Shaping a minibinder for a cyanobacterial iron-sulfur protein

Our starting design is a minibinder of 89 residues in three helices. Its target is a 2Fe-2S iron-sulfur cluster binding domain-containing protein from Cyanophyceae.

The target sequence: MKTYQIELLNRSQQVITVAEDQFILDGAEAVGLRLPVGCRYGACVTCAARLIVGEVAQPQAVALKPAQVALGYVLLCVAYPRADCQFEVGLESQKDLYVNPFKGSAGHLSSRIGASDGDSK

The starting binder: SRRRLRRRMERLLEEQLEEIEERERRDPEFREYRDELERKLREFIERTLDFYDDDPTEKEEEFALYPQYYFFETMIDLIEEAIEERRRQ

Predicted complex (target, then binder):
């Protein structure tokens, strides 16, 4: 079974060993690391980290847009390693991941519901 | 504070549940997904609060709401895809 070395650059450069058929998040949790987690099945971006060096396979990462993948984002909860990797992990790695959905529009979910009424005068 | 974050996340959840009810009124097939989606949203909130074991700052509180918003949007898209898939078969 093939394994890879995963270095967490912003966690004292800790290195963990993750198998090719193991999710990276599971490997991190097995050694006691606390990393952000939400849904665990690729439908949210809470577990996102930034891949600096290496390669992963994440076919279940449905919450990531192509632009986010291009910036190096990986959903650790559904990502398999395909090479030795270096990551920036945790909430601090996610600064370019979110557009504030509430800023500039008073953007409540209810305002989107109200828009379905239309503007007939 | 963590108590204020919970209140904000629960307020957003209330808005999300209202949207689910509205979608169910427009498409009754949403009813099949409602209870599971609510359960997943509540689990998401608890996991988020567990991560913020320390008392979050006001800025961290605002940032914590973004994943909840986007998780809901993703789940709605997945439900709509599942409904469309069933209709094609």
């Amino acid at each position: 079974m093939k394994t890879y070395q995963i270095e967490l650059l912003n966690r004292s450069q800790q290195v963990i060993t993750v198998a090719e058929d193991q999710f990276i998040l599971d490997g991190a949790e097995a050694v006691g690391l606390r990393l952000p987690v939400g849904c665990r099945y690729g439908a949210c971006v809470t577990c996102a980290a930034r891949l600096i060096v290496g390669e992963v396979a994440q076919p279940q990462a449905v919450a990531l847009k192509p632009a986010q993948v291009a910036l190096g984002y990986v959903l650790l909860c559904v990502a398999y390693p395909r090479a030795d990797c270096q990551f920036e992990v945790g909430l601090e790695s996610q600064k370019d991941l979110y557009v504030n959905p509430f800023k500039g529009s008073a953007g409540h979910l209810s305002s989107r519901i109200g828009a379905s009424d239309g503007d007939s005068k | 504070s963590r108590r204020r974050l919970r209140r904000r996340m629960e307020r957003l959840l209330e808005e999300q549940l209202e949207e689910i009810e509205e979608r169910e009124r427009r498409d009754p097939e949403f009813r099949e997904y409602r209870d599971e989606l609510e359960r997943k949203l509540r689990e998401f909130i608890e996991r988020t609060l567990d991560f913020y074991d320390d008392d979050p700052t006001e800025k961290e509180e605002e940032f914590a709401l973004y994943p909840q918003y986007y998780f809901f949007e993703t789940m709605i898209d997945l439900i709509e895809e599942a409904i469309e898939e069933r209709r094609r078969q």

The binder's second helix lies along the target loop from Arg34 to Cys44. Its third helix spreads aromatic side chains over target Cys39, Ala43, Leu91 and the stretch from Tyr98 to Phe102, while its first reaches toward target Leu109 and Ile113. Nothing here is measured in a lab: both the structures and the effect of each change are computed. We compare each variant with the reference, the best design up to that point.

What happens with R26L/Y52M/P67Y/F71H, spread across the binder? It is predicted to boost binding. In helix 3, Pro67 only grazes the target, whereas Tyr67 rests against target Val45, Thr46 and Gln94 and hydrogen-bonds to Gln94. His71 keeps the phenylalanine's contacts with target Cys39, Ala43 and Cys44 and adds a hydrogen bond to Tyr41. Binder Leu26 and Met52 have little contact. Rings with polar groups seem to suit this surface, but the pose also shifts, and no single replacement can take the credit. This variant becomes the reference.

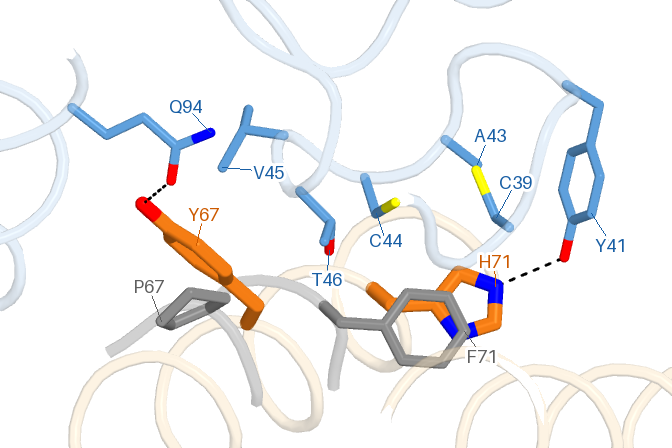
F71H and P67Y beside target Cys39, Tyr41, Cys44, Thr46 and Gln94, with old side chains gray, new ones orange and target residues blue. Dashes in these pictures mark polar contacts in a single prediction; the text follows the consensus of the predictions, so the two can differ.

What about Y70I, an aromatic ring exchanged for a branched chain in helix 3? Predicted binding is essentially unchanged. Tyr70 touches target Val45 and Ala63 and hydrogen-bonds to Lys65, Gln68 and the Ala63 backbone, while Ile70 merely brushes Ala43. Those bonds apparently add little net benefit, perhaps because water serves the same groups equally well. The reference stays.

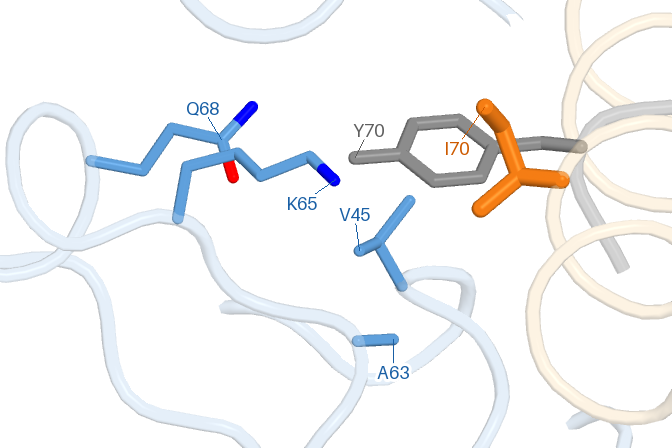
Y70I near target Val45, Ala63, Lys65 and Gln68.

How does E15K/T74E fare, with a charge reversed in helix 1 and one added in helix 3? The pair is predicted to diminish binding, and yields no reliable pose. In the reference, binder Glu15 has no lasting contact and Thr74 sits against target Ala43 and Ala63. A carboxylate would plausibly be unwelcome between two methyl groups, though we cannot separate the replacements. We keep neither.

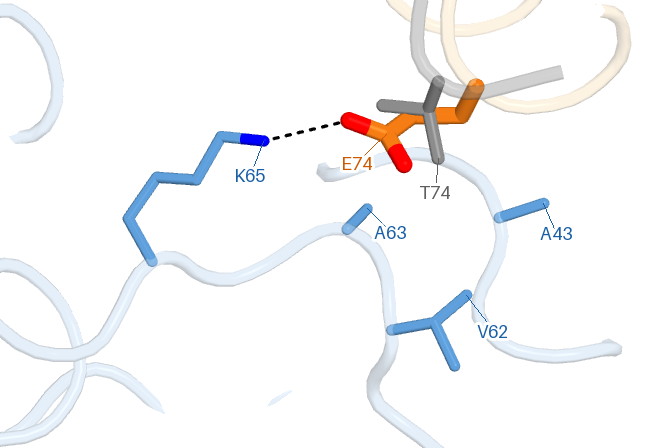
T74E with target Ala43, Val62, Ala63 and Lys65.

And R47N/F51Y, both in helix 2? Together they are predicted to boost binding. Binder Arg47 hydrogen-bonds to the target backbone at Gly38 and Cys39, but lies close to the like charge of target Arg40. Asn47 keeps the Gly38 bond and touches Val37 without that charge. Tyr51 retains the backbone bond to target Arg34 and the contacts with Leu35 and Pro36, trading those with Arg34 and Leu91 for Val37. The backbone of binder Met52 now bonds to Arg34 too. Relief of repulsion is a reasonable explanation, although neither replacement is tested alone. Both go forward.

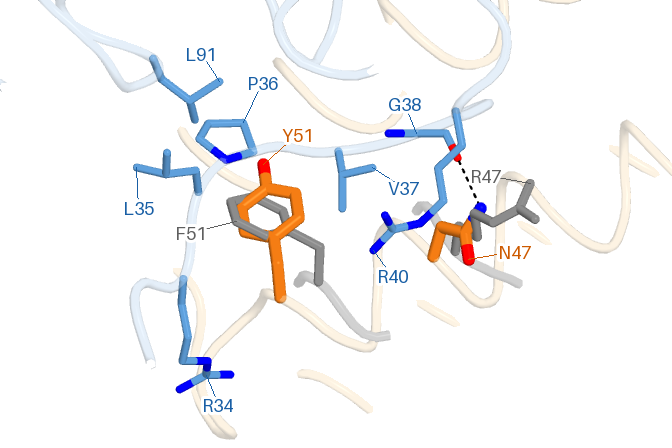
F51Y and R47N along target Arg34 to Gly38, with Arg40 and Leu91.

What does T74I do in helix 3? A boost in binding is predicted, and this becomes the reference. Thr74 now touches only target Ala43, while Ile74 reaches both Ala43 and Ala63. Isoleucine keeps threonine's branched shape but replaces the hydroxyl with a larger hydrocarbon group, which probably covers this small nonpolar patch better.

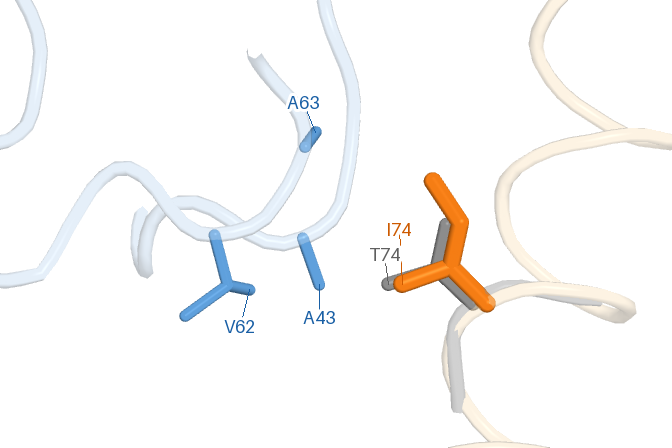
T74I by target Ala43, Val62 and Ala63, with the old binder laid onto the new pose.

Does the charge reversal D53R, in the loop after helix 2, change anything? It is predicted to diminish binding sharply. Binder Asp53 forms a salt bridge with target Arg34. Arg53 finds no stable partner, and the Met52 backbone bond to Arg34 disappears as well. Turning attraction into repulsion likely loosens this edge of the interface, so Asp53 stays.

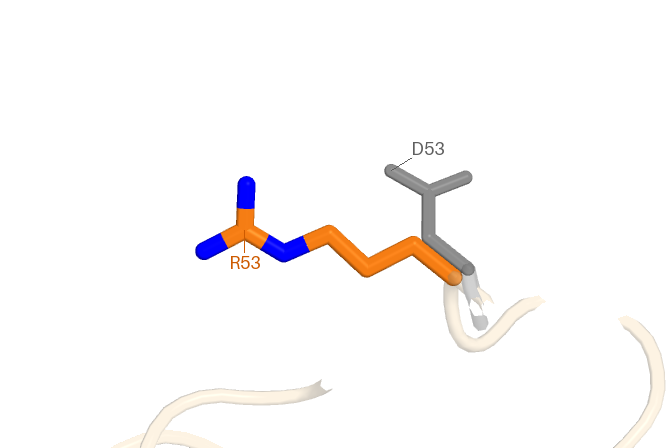
D53R with the old binder laid onto the new pose and no target residue near enough to draw.

Where does R23Y, in helix 1, leave us? With diminished predicted binding, so we set it aside. Neither side chain holds a steady contact with the target. Farther off, binder Tyr67 loses target Tyr98 and binder His71 stops resting on target Tyr41, but the contacts do not explain how position 23 would cause that.

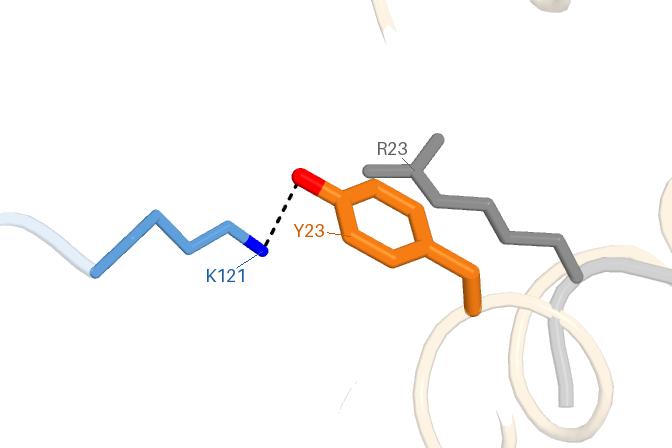
R23Y and target Lys121.

What follows from Y67D, a small acid for a large ring in helix 3? This is predicted to diminish binding. Tyr67 covers target Val45, Thr46 and Tyr98 and hydrogen-bonds to Gln94. Asp67 bonds to Thr46 and Tyr98 instead, but lies against Thr46 alone, and the pose shifts. The new bonds apparently cannot repay the lost coverage and the cost of taking a charge out of water. We retain tyrosine.

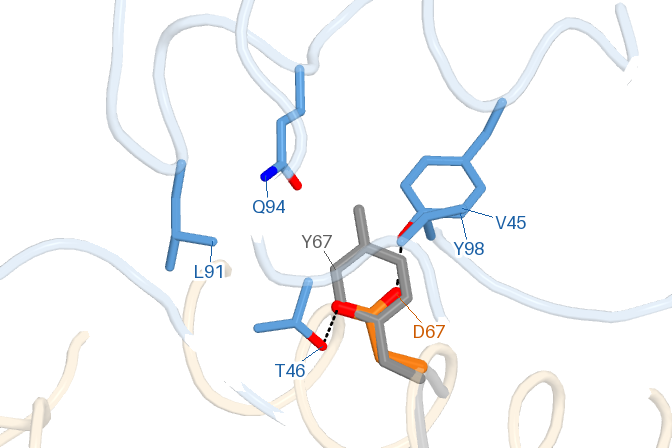
Y67D among target Val45, Thr46, Leu91, Gln94 and Tyr98.

How about K40I in helix 2? Predicted binding is greatly diminished, with no dependable pose to inspect. Binder Lys40 rests against target Tyr41. Its long, flexible chain can lie along an aromatic ring in a way the shorter, branched isoleucine may not, though that one contact hardly explains so large an effect. Lysine stays.

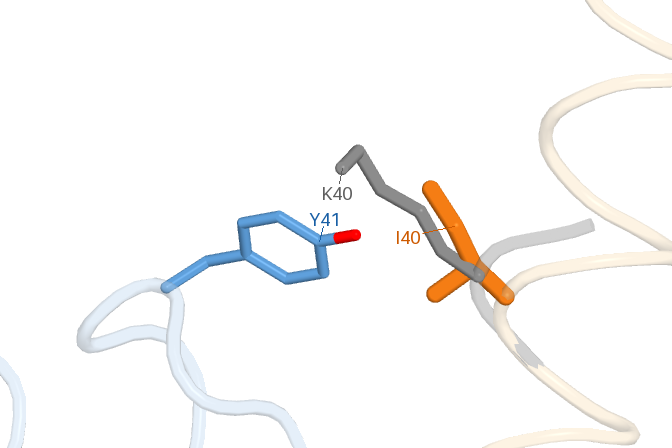
K40I next to target Tyr41.

What comes of R8K/D53N/E60D/Y66N? The set is predicted to diminish binding and is dropped. Binder Asn53 offers target Arg34 a hydrogen bond in place of the salt bridge, and the shorter Asp60 scarcely reaches target Leu91, where Glu60 rests. Asn66 keeps the tyrosine's contact with target Tyr98 and gains a bond to Asn100, while position 8 is out of contact either way. The losses may outweigh the gain, but we cannot apportion them.

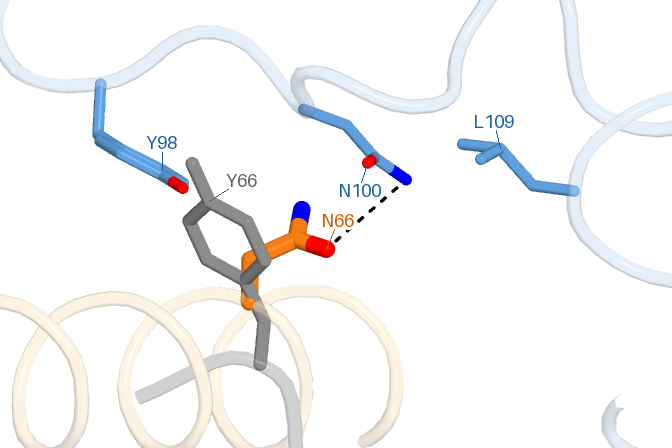
Y66N with target Tyr98, Asn100 and Leu109.

And if we make R8T/F44N/M52Y/I74L? Binding is predicted to diminish steeply, and no trustworthy pose emerges. In the reference, binder Phe44 covers target Gly38, Cys39 and Cys44, Met52 bonds through its backbone to Arg34, and Ile74 spans the two target alanines. Losing the Phe44 ring is a natural suspect, since glycine leaves a flat surface for it, but any of these replacements could contribute. None is kept.

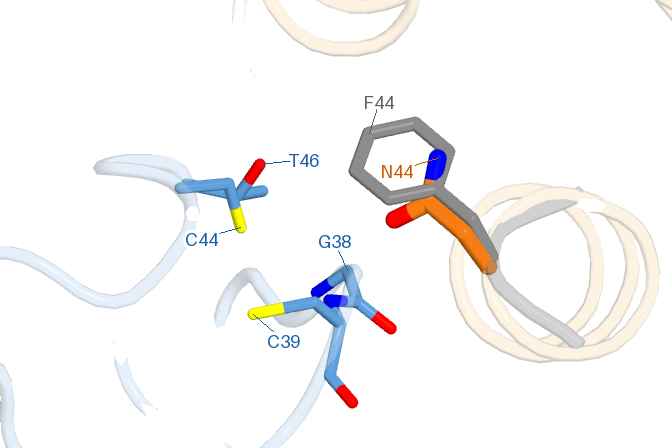
F44N near target Gly38, Cys39, Cys44 and Thr46, with the variant laid onto the earlier design's pose.

What is the effect of L78F, farther along helix 3? It is predicted to diminish binding heavily. Leu78 lightly touches target Ala43 and Val62, and Phe78 makes no lasting contact. The rigid ring may fit poorly at this rim, but the contacts leave the size of the loss unexplained. We stay with leucine.

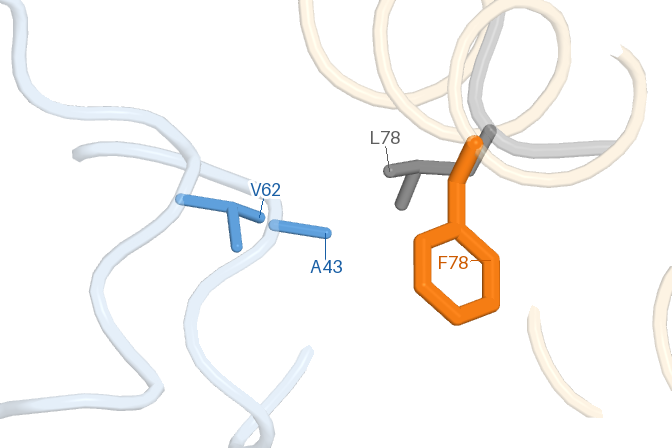
L78F near target Ala43 and Val62.

What about E60Q, acid to amide at the start of helix 3? Here predicted binding is strongly diminished. Glu60 lies against target Leu91, which Gln60 only skims. Binder Met52 also loses its bond to target Arg34, and binder Tyr67 its contact with target Tyr98. Since the side chains are nearly the same size, the charge probably matters, perhaps by steadying the start of the helix; no salt bridge to the target accounts for it. Glu60 remains.

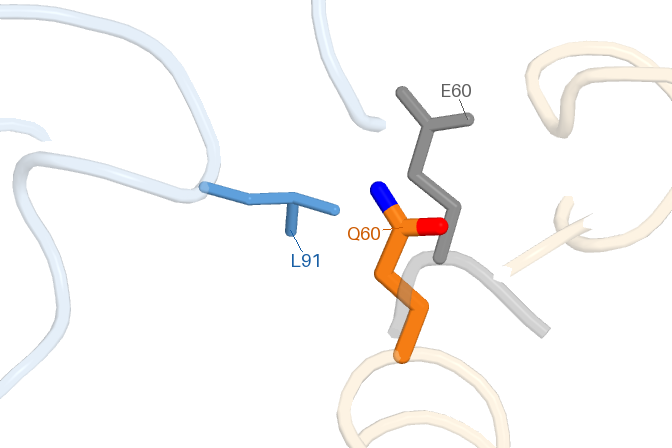
E60Q beside target Leu91.

How do the conservative replacements Y51F/D53E turn out? They are predicted to diminish binding. Binder Phe51 keeps its backbone bond to target Arg34 and its hold on Leu35 and Pro36, exchanging Val37 for Arg34 and Leu91. Glu53 preserves the negative charge yet loses the salt bridge, hardly meeting Arg34. This suggests that length matters alongside charge, although the missing hydroxyl at 51 may share the blame. The reference stands.

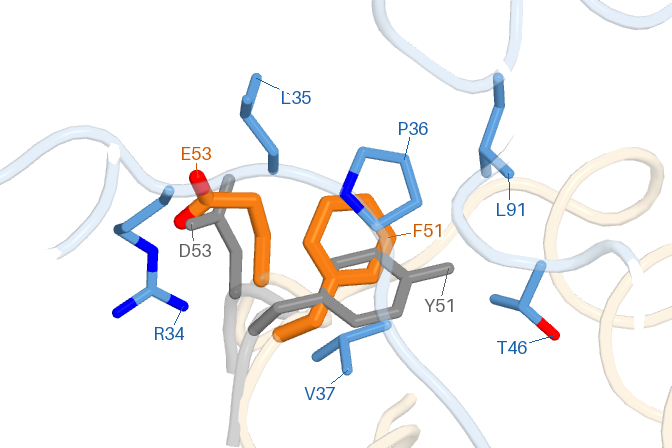
Y51F and D53E with target Arg34 to Val37, Thr46 and Leu91.

What should we expect from D50S/Y51R/E60A/E62K? This combination is predicted to diminish binding severely, and its pose is too uncertain to read. In the reference, binder Asp50 and Tyr51 bond through their backbones to target Arg34, Glu60 meets Leu91, and Glu62 brushes Tyr98. Every replacement makes the binder more positive, plausibly a poor match for target Arg34, and the ring over Pro36 is gone too. We discard the set.

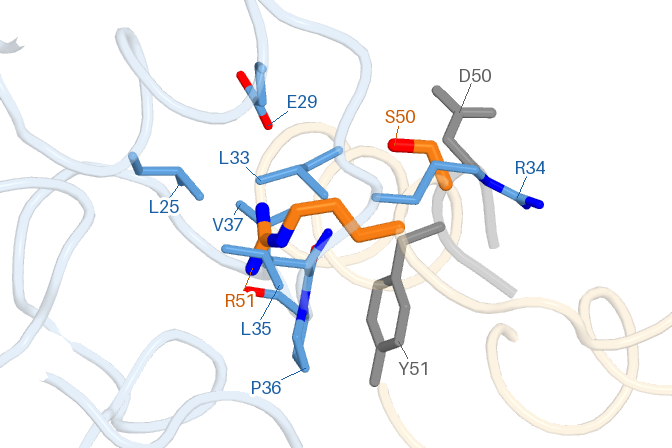
Y51R and D50S near target Leu33 to Val37, with the variant laid onto the earlier design's pose.

What does F63Y, one added hydroxyl in helix 3, do? It is predicted to boost binding and becomes the reference. Both rings lie against target Leu91 and Tyr98, so the local contacts give no clear reason. Elsewhere, binder Thr48 gains a hydrogen bond to the backbone of target Val37 as binder Asn47 loses touch with that residue. A subtle reseating may be responsible.

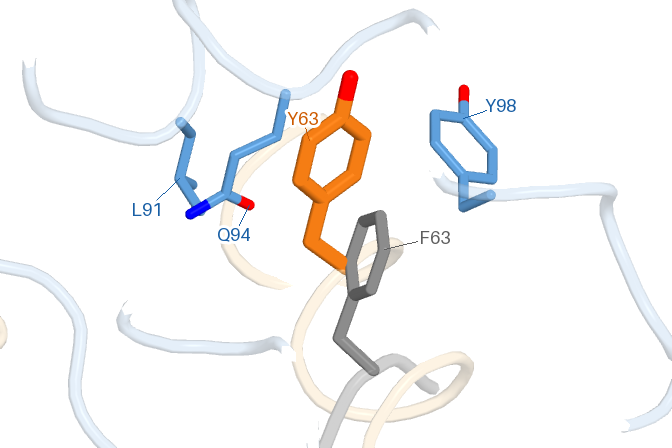
F63Y with target Leu91, Gln94 and Tyr98.

How does Y51A/E60P/Y63F/Y70N compare? Predicted binding is much diminished. Binder Ala51 touches only target Pro36, while Pro60, Phe63 and Asn70 lose their predecessors' contacts with target Leu91, Tyr98, Val99 and Pro101. The pose shifts, and binder residues 50 to 52 all lose their backbone bonds to target Arg34. A new salt bridge from binder Asp54 to Arg34 does not appear to make up for so many lost supports. We keep the reference.

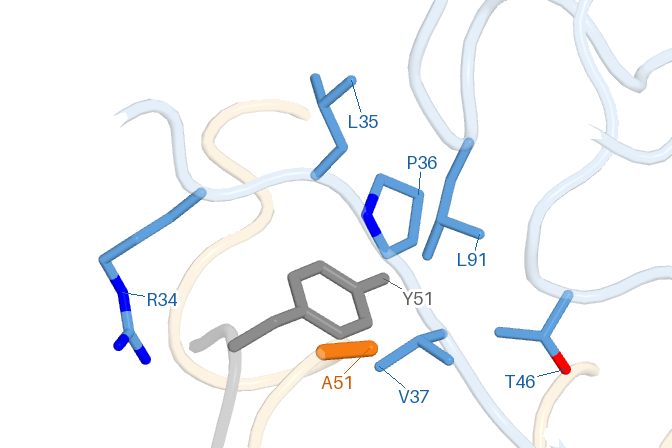
Y51A with target Arg34 to Val37, Thr46 and Leu91.

Does Y67D behave differently now that binder Tyr63 is present? It is again predicted to diminish binding, this time by a large margin. Asp67 touches and hydrogen-bonds to target Thr46 and Tyr98, but gives up the tyrosine's contacts with Val45 and Gln94. The bonds from binder Thr48 and Met52 to the target also vanish. Both backgrounds thus point to a need for the broad ring, and Tyr67 stays.

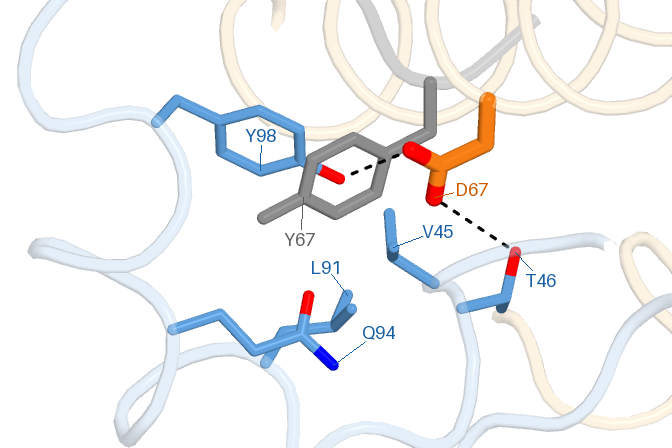
Y67D surrounded by target Val45, Thr46, Leu91, Gln94 and Tyr98.

The best design overall is the F63Y variant, which carries R26L/R47N/F51Y/Y52M/F63Y/P67Y/F71H/T74I relative to the start. Its predicted binding is far better than the starting design's, and its interface is modelled with confidence.

Its sequence: SRRRLRRRMERLLEEQLEEIEERERLDPEFREYRDELERKLREFIENTLDYMDDDPTEKEEEYALYYQYYHFEIMIDLIEEAIEERRRQ

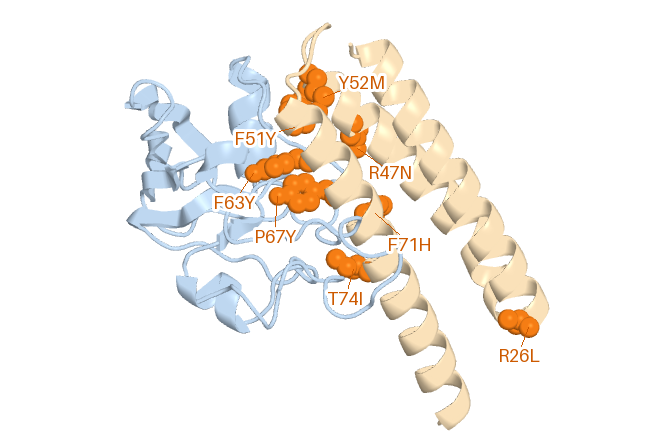
The whole final complex, with the target pale blue, the binder pale orange and side chains that differ from the start as orange spheres.

So what does this target want? The predictions favor an interface carried by the binder's second and third helices and the loop between them. Target Arg34 is best met by the backbone of binder residues 50 to 52 and a short acid, Asp53. Along the rest of that target loop, the favored binder places Tyr51 over Pro36, neutral Asn47 and Thr48 against the backbone, Phe44 over Gly38, and Lys40 and His71 against Tyr41. Of these, only Lys40 is tested alone.

On helix 3, the predictions favor tyrosines at 63 and 67 for the surface around target Leu91, Gln94 and Tyr98, glutamate at 60, and isoleucine at 74 for the alanine patch. Binder Tyr66 and Tyr69 cover target Pro101 and Phe102, while position 70 tolerates isoleucine in the one background tested. The predictions argue against positive charge facing the target's arginines, aspartate at 67, isoleucine at 40, glutamine at 60, and aromatic rings at 23 or 78.